# Reshaping a nanobody against an IclR-ED domain protein

The target was an IclR-ED domain-containing protein from unclassified Acidobacteriota.

Target sequence: MGSRAIDGLDLRGRARPYLDRLQDKFGETVFFCILDEGQVFYVEKVESQRSVRTACTVGSRAPAYCTAVGKAMLAELPDAEVNKIIHRWKLKPVTRNTITTASALKDELKAARTRGYAIDDEEKEEGLRCVGAAVRSHSGKLAAAMSISGPAFRMTKERVPEIGQAVMRAANELSAELGYEGRPLEVVRKAAGQSGLRSEPGESRPFFRAQ

Starting nanobody, numbered sequentially along the chain: QVQLVESGGGLVQAGDSLRLSCAASGRTVSDYPMAWFRQAPGKEREFVAAISKGSSLIYYADSVRGRFTISKDNAKNTVNLRMNSLKSEDTAIYYCAADTGRFYRGVTSPGEYDYWGQGTQVTVSS

Structure prediction before any mutation:
Amino acid sequence: MGSRAIDGLDLRGRARPYLDRLQDKFGETVFFCILDEGQVFYVEKVESQRSVRTACTVGSRAPAYCTAVGKAMLAELPDAEVNKIIHRWKLKPVTRNTITTASALKDELKAARTRGYAIDDEEKEEGLRCVGAAVRSHSGKLAAAMSISGPAFRMTKERVPEIGQAVMRAANELSAELGYEGRPLEVVRKAAGQSGLRSEPGESRPFFRAQ
Amino acid sequence: QVQLVESGGGLVQAGDSLRLSCAASGRTVSDYPMAWFRQAPGKEREFVAAISKGSSLIYYADSVRGRFTISKDNAKNTVNLRMNSLKSEDTAIYYCAADTGRFYRGVTSPGEYDYWGQGTQVTVSS
Repeated sequence: MGSRAIDGLDLRGRARPYLDRLQDKFGETVFFCILDEGQVFYVEKVESQRSVRTACTVGSRAPAYCTAVGKAMLAELPDAEVNKIIHRWKLKPVTRNTITTASALKDELKAARTRGYAIDDEEKEEGLRCVGAAVRSHSGKLAAAMSISGPAFRMTKERVPEIGQAVMRAANELSAELGYEGRPLEVVRKAAGQSGLRSEPGESRPFFRAQ
Repeated sequence: QVQLVESGGGLVQAGDSLRLSCAASGRTVSDYPMAWFRQAPGKEREFVAAISKGSSLIYYADSVRGRFTISKDNAKNTVNLRMNSLKSEDTAIYYCAADTGRFYRGVTSPGEYDYWGQGTQVTVSS
């Protein structure tokens, strides 16, 4: 009886090469996190060698709603589960940029899901900017998230799209290595956005969701 | 206003470790970016380490990186400097400082800090 089980040690080991490559490319601290009881839990890092760097301890916790890894993970959860997390932890203001209403957070999570990565825009701490993306397991369940984190004067808004694409790609590659298939129809479809009724014999729909 | 009092200095041998503590009163350490500076005899005050308001960003001078660790203890309302592998070059008066502004590139400049402690002497004998 063989089963593919992914435990924390196996997941950490599989993630490490992706974290190393991201740190090599961008020179900033890279984190690997899980979501535990609605909080971010830091399970691995590759630390920047620069004199100014993000300082977060493996084994520590952080709020999900104001962190890039947290928002990346929340964006992959059902709305009902996000609601429970919001109810339990509240959306306390930490900086002037912290998202403090449920509707604003859900809008941000929708944007992150569409973009493929989440942004912490000085929401956890002034002067800190982070970009993160979620990792899914073979079963399609949320497994983890990874991020690149650094001071905002290096992690500039102009660099975020490049960094975001890199983090998203690394997270998606790890997910595929874990056996996650994703949503391949959206990747291969010629035109997006169509969803329609189905079952018309002999007729192809030109670019929207084929039923 | 905030008042800062350093402690933990003393005479140690090269290679030893020492822990400095900076107690804040009047305000909490979580309200301020905090730093340690040091001044050796005949030299200008130099930057050692800094920690951001929420502790998410840390700066170290190149001369101490890998040997010194700055941290905050909110329960005790202190900023601490753990100094490992001490060298004779680390001999100085160590000062704790607090900034009322934002955590930014000027963090290594003494002029960016509004509040200072009186200092604690660290002497490293060879």

All structures and binding effects described here were computed, not measured.

## Step 1: S56D and I58Y

Against the starting design, the S56D/I58Y variant lost heavily on predicted affinity. Both replacements fell in the nanobody's CDR2 loop. S56 had hydrogen-bonded to target K124 and E125 and paired its backbone with target A55, while I58 had packed against A55 and paired with the backbone of target R53.

The variant had no reliable placement on the target. Aspartate may have been repelled by E125, or tyrosine may have disturbed the backbone pairing.

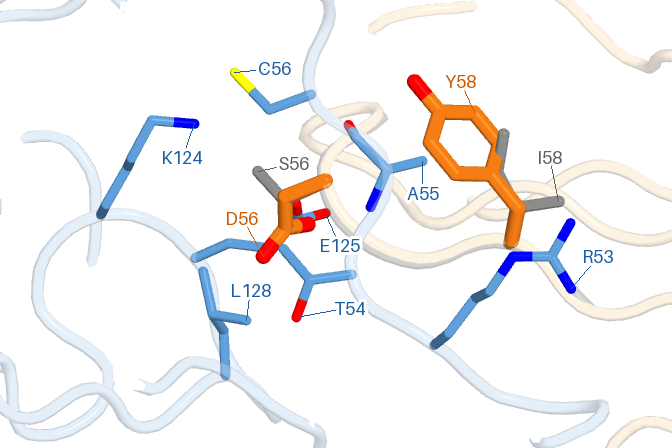
S56D and I58Y beside target R53, A55, K124 and E125, with old side chains in gray, new ones in orange and target residues in blue. Dashes in these pictures mark polar contacts in a single prediction; the text goes by what most predictions agree on, which may be fewer bonds.

## Step 2: S52A and G54L

Introduced into the running best, still the starting design, S52A and G54L produced a large predicted loss in binding. CDR2 residues S52 and G54 had both hydrogen-bonded to target E125, the glycine through its backbone.

No convincing complex emerged. Alanine lacks serine's hydroxyl, so a lost bond to E125 was one plausible cause, and crowding by leucine was another.

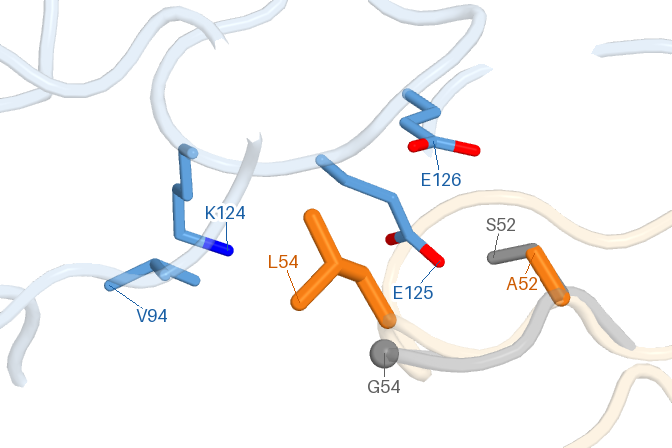
S52A and G54L near target K124, E125 and E126.

## Step 3: G54L, S56N and Y59D

According to the structural model, G54L, S56N and Y59D sharply decreased binding, and the variant could not be positioned with confidence. The first two changed residues that had held target E125. The third swapped a CDR2 ring resting on target V52 for a small charged group, a poor partner for valine. Any of the three could have been responsible.

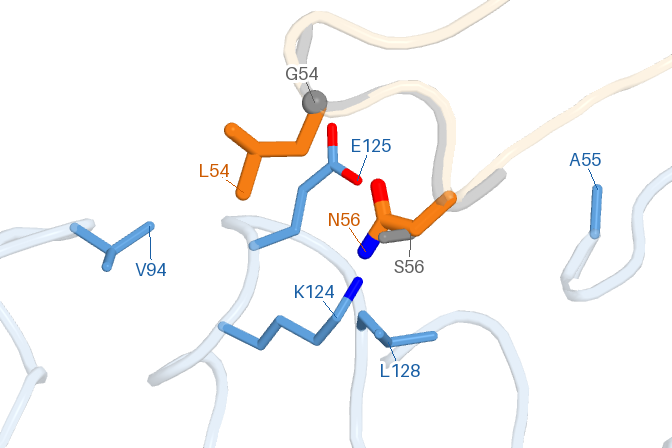
G54L and S56N near target A55, K124 and E125.

## Step 4: S56L, I58V and V107S

The S56L/I58V/V107S mutant was expected to bind more avidly than the running best, and it took over that role. L56 gave up serine's side-chain hydrogen bonds but kept the backbone ones, and it packed against target K124, E125 and L128. Lysine and glutamate have hydrocarbon stems beneath their charged tips, which probably made this a good home for leucine.

V58 kept its backbone pairing and lay against target R53 and A55. Position 107, in CDR3, made no lasting contact before or after. Elsewhere, nanobody D62 and R65 gained hydrogen bonds to target S51.

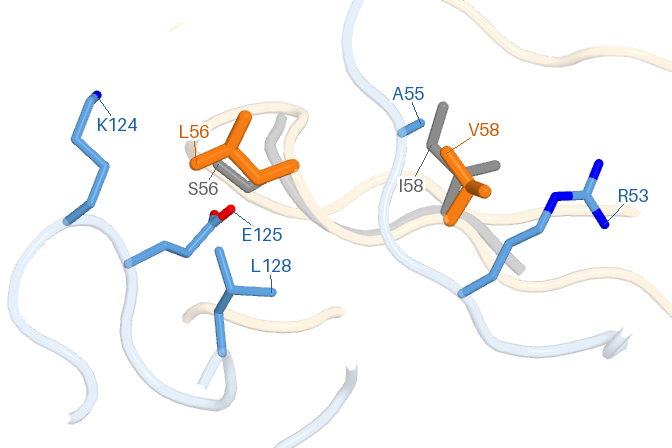
S56L and I58V among target R53, A55, K124, E125 and L128.

## Step 5: L56Y and V58W

Against the running best, the L56Y/V58W variant lost on predicted affinity. Two aromatic rings replaced side chains that had packed around target R53, A55 and L128, and the binding geometry became uncertain. As in step 1, a large ring at position 58 may have interfered with the backbone pairing, although Y56 could also have contributed.

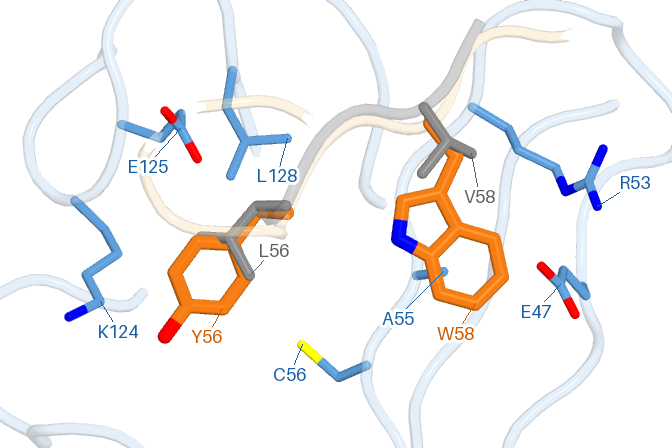
L56Y and V58W near target R53, A55, C56 and L128.

## Step 6: G54N and D99T

Introduced into the running best, G54N and D99T produced a predicted gain in binding, and both were carried forward. N54 kept glycine's backbone bond to target E125, packed against that residue and added a hydrogen bond to the backbone of target K124. A small neutral amide seemed well suited to this polar loop.

CDR3 position 99 had no persistent target contact in either form, though an indirect effect was possible. Nanobody R102 gained a salt bridge to target E122, and L57 and Y59 gained packing on target T54 and S51, respectively. The hydrogen bonds from D62 and R65 to S51 disappeared.

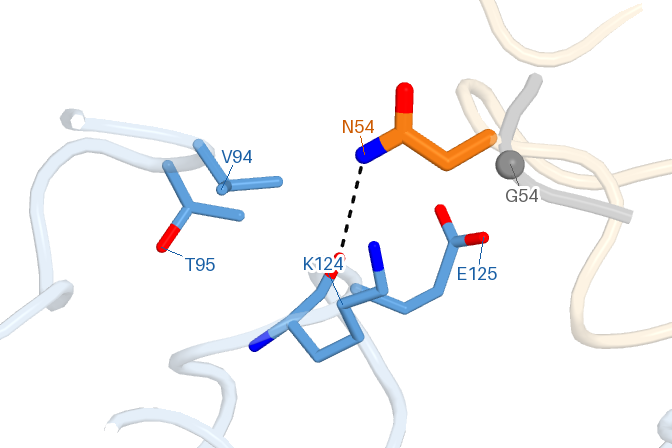
G54N near target V94, T95, K124 and E125.

## Step 7: V58E and Y104I

According to the structural model, V58E and Y104I decreased binding. E58 retained its backbone pairing and its packing on target A55, and even formed a salt bridge with target R53. CDR3 position 104 had no stable contact as tyrosine or isoleucine.

However, the nanobody lost the R102 bridge to target E122 and the L57 contact with target T54. The new charge pair may not have covered those losses, a reminder to look beyond the replaced residue.

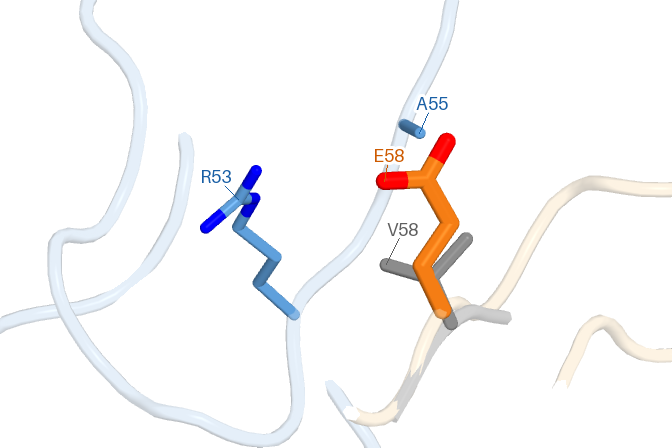
V58E beside target R53 and A55.

## Step 8: S52I and L57N

The S52I/L57N mutant was expected to bind far less avidly than the running best, and it found no dependable binding mode. S52 had hydrogen-bonded to target E125, while L57, also in CDR2, had lain across target T54, G127, L128 and P151. Both swaps looked like chemical mismatches: a greasy side chain facing a carboxylate, and a polar one facing a largely nonpolar patch.

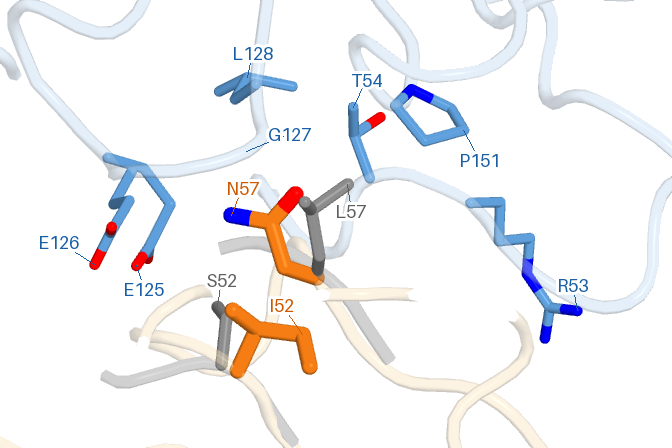
S52I and L57N near target E125, G127, L128 and P151.

## Step 9: L57F and Y59G

Against the running best, the L57F/Y59G variant lost by a wide margin on predicted affinity, with no trustworthy pose. Phenylalanine kept position 57 hydrophobic, but its flat ring may have fitted poorly against target L128 and P151. Glycine removed the side chain that had covered target S51 and V52 and probably loosened the backbone too.

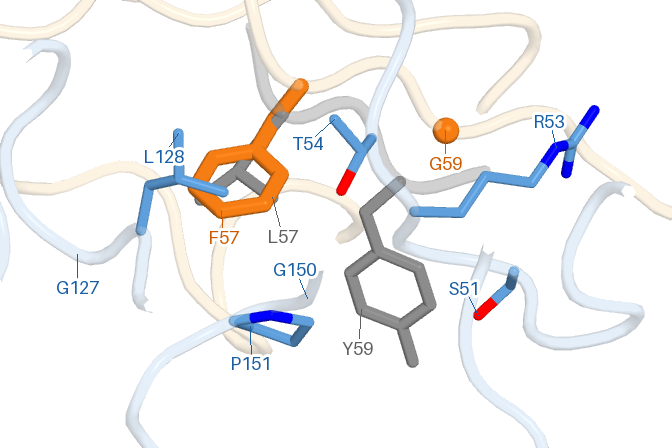
L57F and Y59G near target S51, T54, L128 and P151.

## Step 10: S55D and Y104Q

Introduced into the running best, S55D and Y104Q produced essentially no net change in predicted binding and were not kept. CDR2 position 55 bonded to target E125 through its backbone both before and after, which may explain why an acidic side chain was tolerated so near a glutamate. Q104 only grazed target F153, and nanobody L57 lost its contact with target T54.

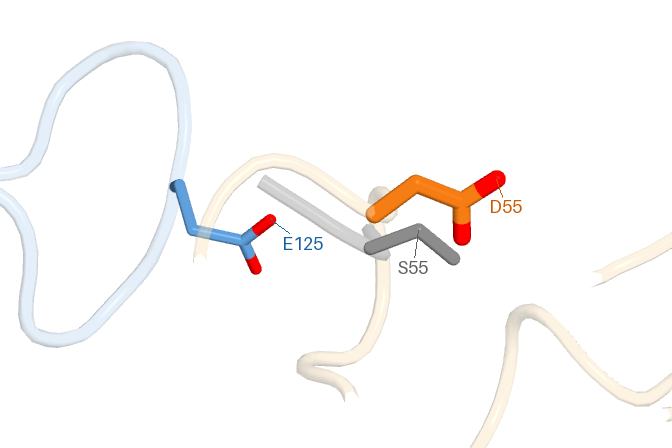
S55D beside target E125.

## Step 11: S52D, Y59F and R102G

According to the structural model, S52D, Y59F and R102G greatly decreased binding, leaving the complex poorly defined. Aspartate put a negative charge where serine had bonded to target E125. Glycine removed the salt bridge to target E122, along with arginine's close approach to the like-charged target R96. Y59F, beside target S51 and V52, only deleted a hydroxyl and seemed the mildest change, but it was not tested alone.

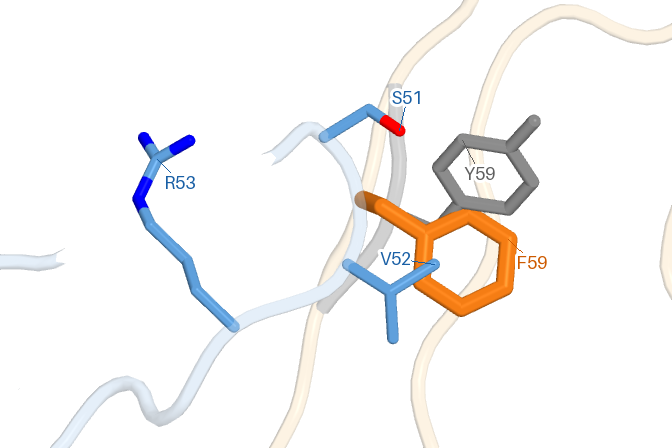
Y59F near target S51, V52 and R53.

## Step 12: S52Y and N54Q

The S52Y/N54Q mutant was expected to bind much less avidly than the running best, and its placement was unreliable. Both original residues had gripped the target loop around K124 and E125. The replacements could still form hydrogen bonds in principle, but their longer reach may have put the polar groups in the wrong places.

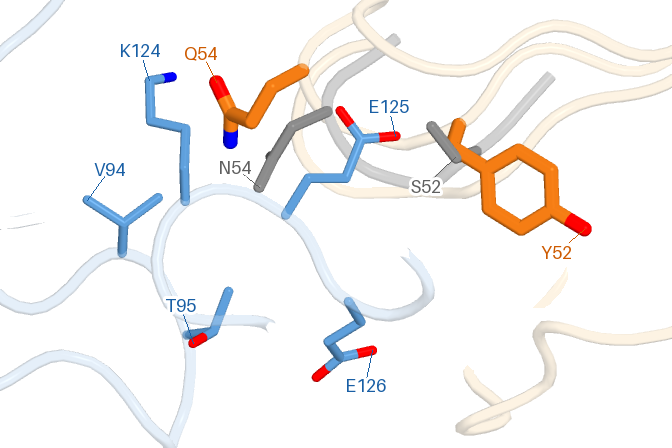
S52Y and N54Q near target K124, E125 and E126.

## Step 13: S52Y, Y59W and R102M

Against the running best, the S52Y/Y59W/R102M variant lost badly on predicted affinity. It docked in a different way altogether. Y52 met target I34 and D36, W59 lay against target R12 and V43, and M102 packed on target E37, R61 and W89. These contacts apparently did not make up for the original ones with target E125, V52 and E122.

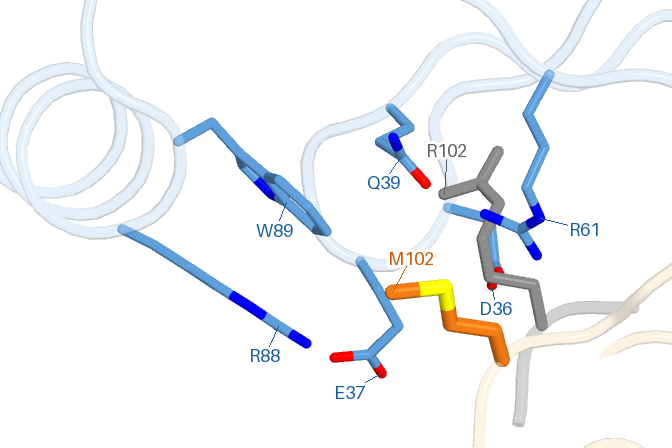
R102M near target E37, R61 and W89.

## Step 14: L57A and Y104W

Introduced into the running best, L57A and Y104W produced a steep predicted loss in binding, and no clear pose remained. Alanine was probably too short to cover target G127, L128 and P151 as leucine had. Y104 had no regular target contact to lose, making position 57 the likelier culprit, though tryptophan's bulk could not be ruled out.

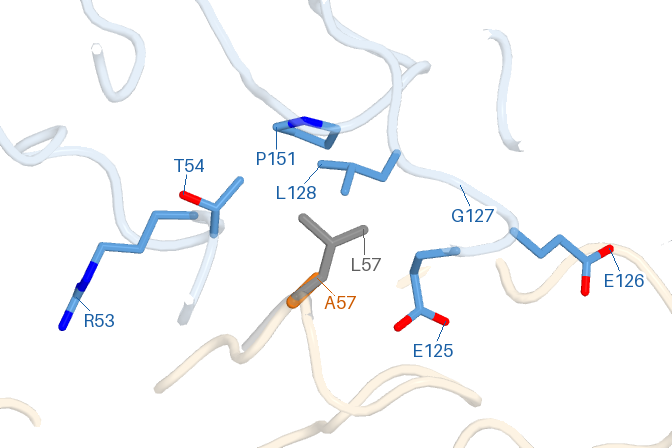
L57A near target T54, G127, L128 and P151.

## Step 15: P33I and Y104S

According to the structural model, P33I and Y104S increased binding, and the variant became the running best. The contacts did not explain why. Position 33, in CDR1, had no sustained contact with the target before or after, and S104 merely brushed target F153. An effect on the shape of the nanobody's loops was possible.

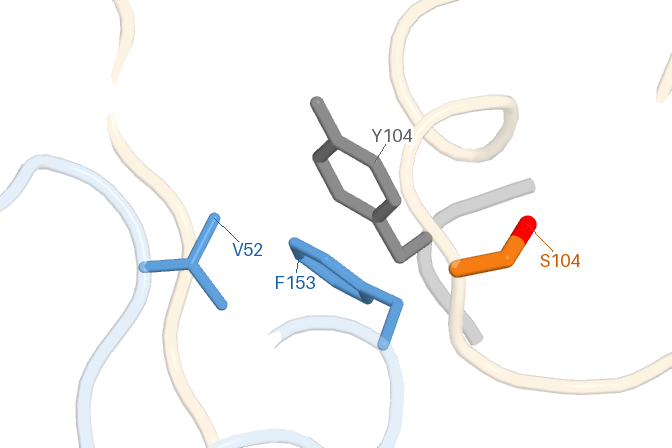
Y104S near target V52 and F153.

## Step 16: L56W and T108N

The L56W/T108N mutant was expected to bind more avidly than the running best, and both replacements were kept. W56 preserved the backbone bonds and the packing on target K124, E125 and L128, then reached further to target Y42, C56 and A62. The broad indole seemed to fill a mostly nonpolar surface that leucine had only partly covered.

CDR3 position 108 made no consistent contact, so tryptophan was the more likely source of the gain, even though neighboring L57 lost touch with target T54 and G127. This also showed that position 56 had room for an aromatic ring, casting more suspicion on V58W in step 5.

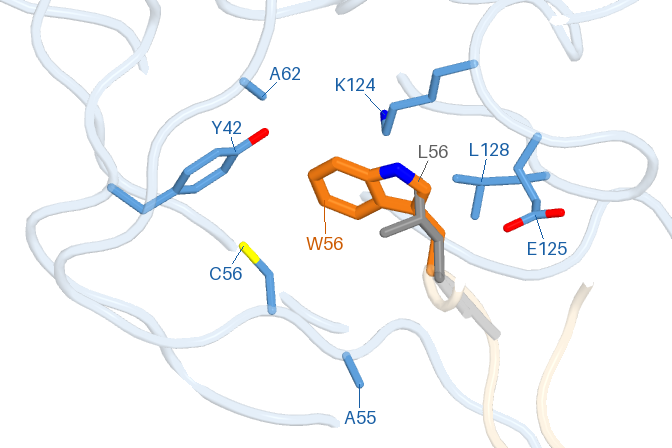
L56W among target Y42, C56, A62, K124, E125 and L128.

## Step 17: N54D, R102N and S104D

Against the running best, the N54D/R102N/S104D variant lost on predicted affinity. D54 dropped the hydrogen bond to the target K124 backbone and set a negative charge close to target E125. N102 lost the salt bridge to target E122. D104 packed on target F153 and L57 regained target G127, but these additions probably could not offset the poorer electrostatics.

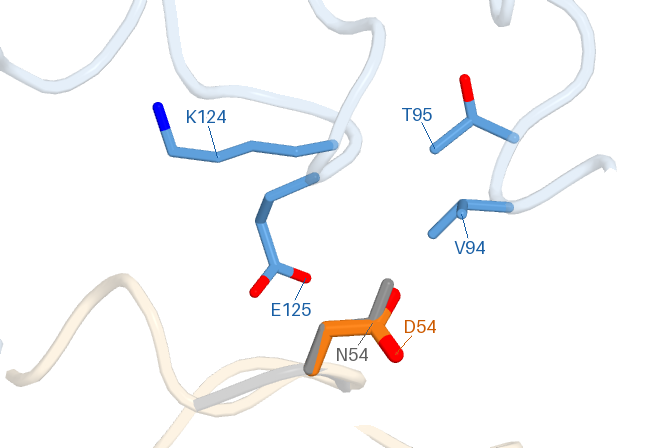
N54D near target K124 and E125.

## Step 18: N54V and V58Q

Introduced into the running best, N54V and V58Q left predicted binding about the same and were not adopted. V54 lost the bond to target K124 but kept its backbone bond and packing with target E125. Q58 kept the pairing with target R53 and the packing on target A55. Unless the two changes cancelled out, asparagine's extra bond was dispensable and position 58 could accept a neutral polar side chain.

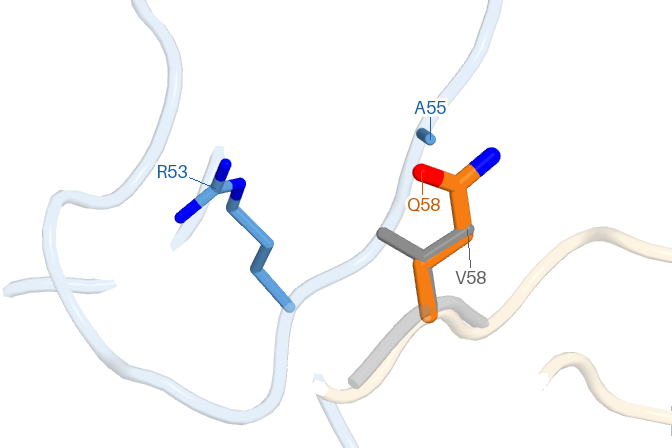
V58Q beside target R53 and A55.

## The resulting design

The overall best was the step 16 design, carrying P33I, G54N, S56W, I58V, D99T, Y104S, V107S and T108N. It was predicted to bind far better than the starting nanobody, with a confidently modelled interface.

Final sequence: QVQLVESGGGLVQAGDSLRLSCAASGRTVSDYIMAWFRQAPGKEREFVAAISKNSWLVYYADSVRGRFTISKDNAKNTVNLRMNSLKSEDTAIYYCAATTGRFSRGSNSPGEYDYWGQGTQVTVSS

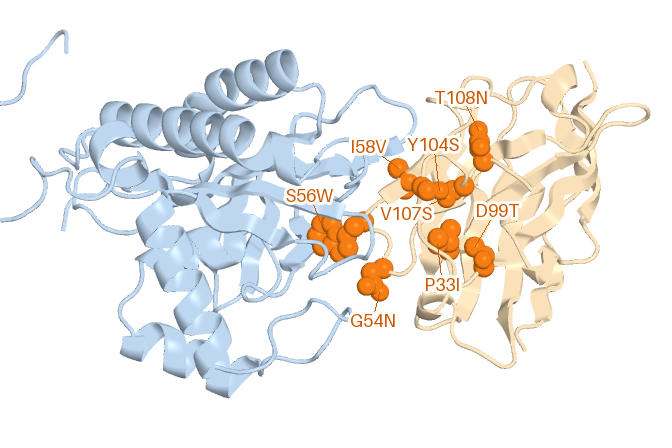
The whole final complex, with the target in pale blue, the nanobody in pale orange and side chains that differ from the start as orange spheres.

## What this target wants from a binder

The predictions favored an interface built mainly on CDR2. Nanobody residues 52 to 56 surrounded target E125 with hydrogen bonds, mostly from the backbone, and K53 formed a salt bridge with target E126. W56, V58 and framework Y60 paired their backbones with target A55, R53 and S51, respectively. From CDR3, R102 bridged to target E122, while F103 and R105 packed on target V52 and F153.

The favored side chains were serine at 52, a modest neutral residue such as asparagine or valine at 54, and a large hydrophobic one at 56, ideally tryptophan. Leucine suited 57, valine or glutamine 58, tyrosine 59 and arginine 102.

The predictions argued against acidic residues at 52, 54, 56 and 58, aromatic rings at 58, and removing the arginine at 102. Every variant that replaced S52, L57 or Y59 was predicted to bind far worse. Because replacements always came in groups, these preferences remained inferences rather than isolated effects.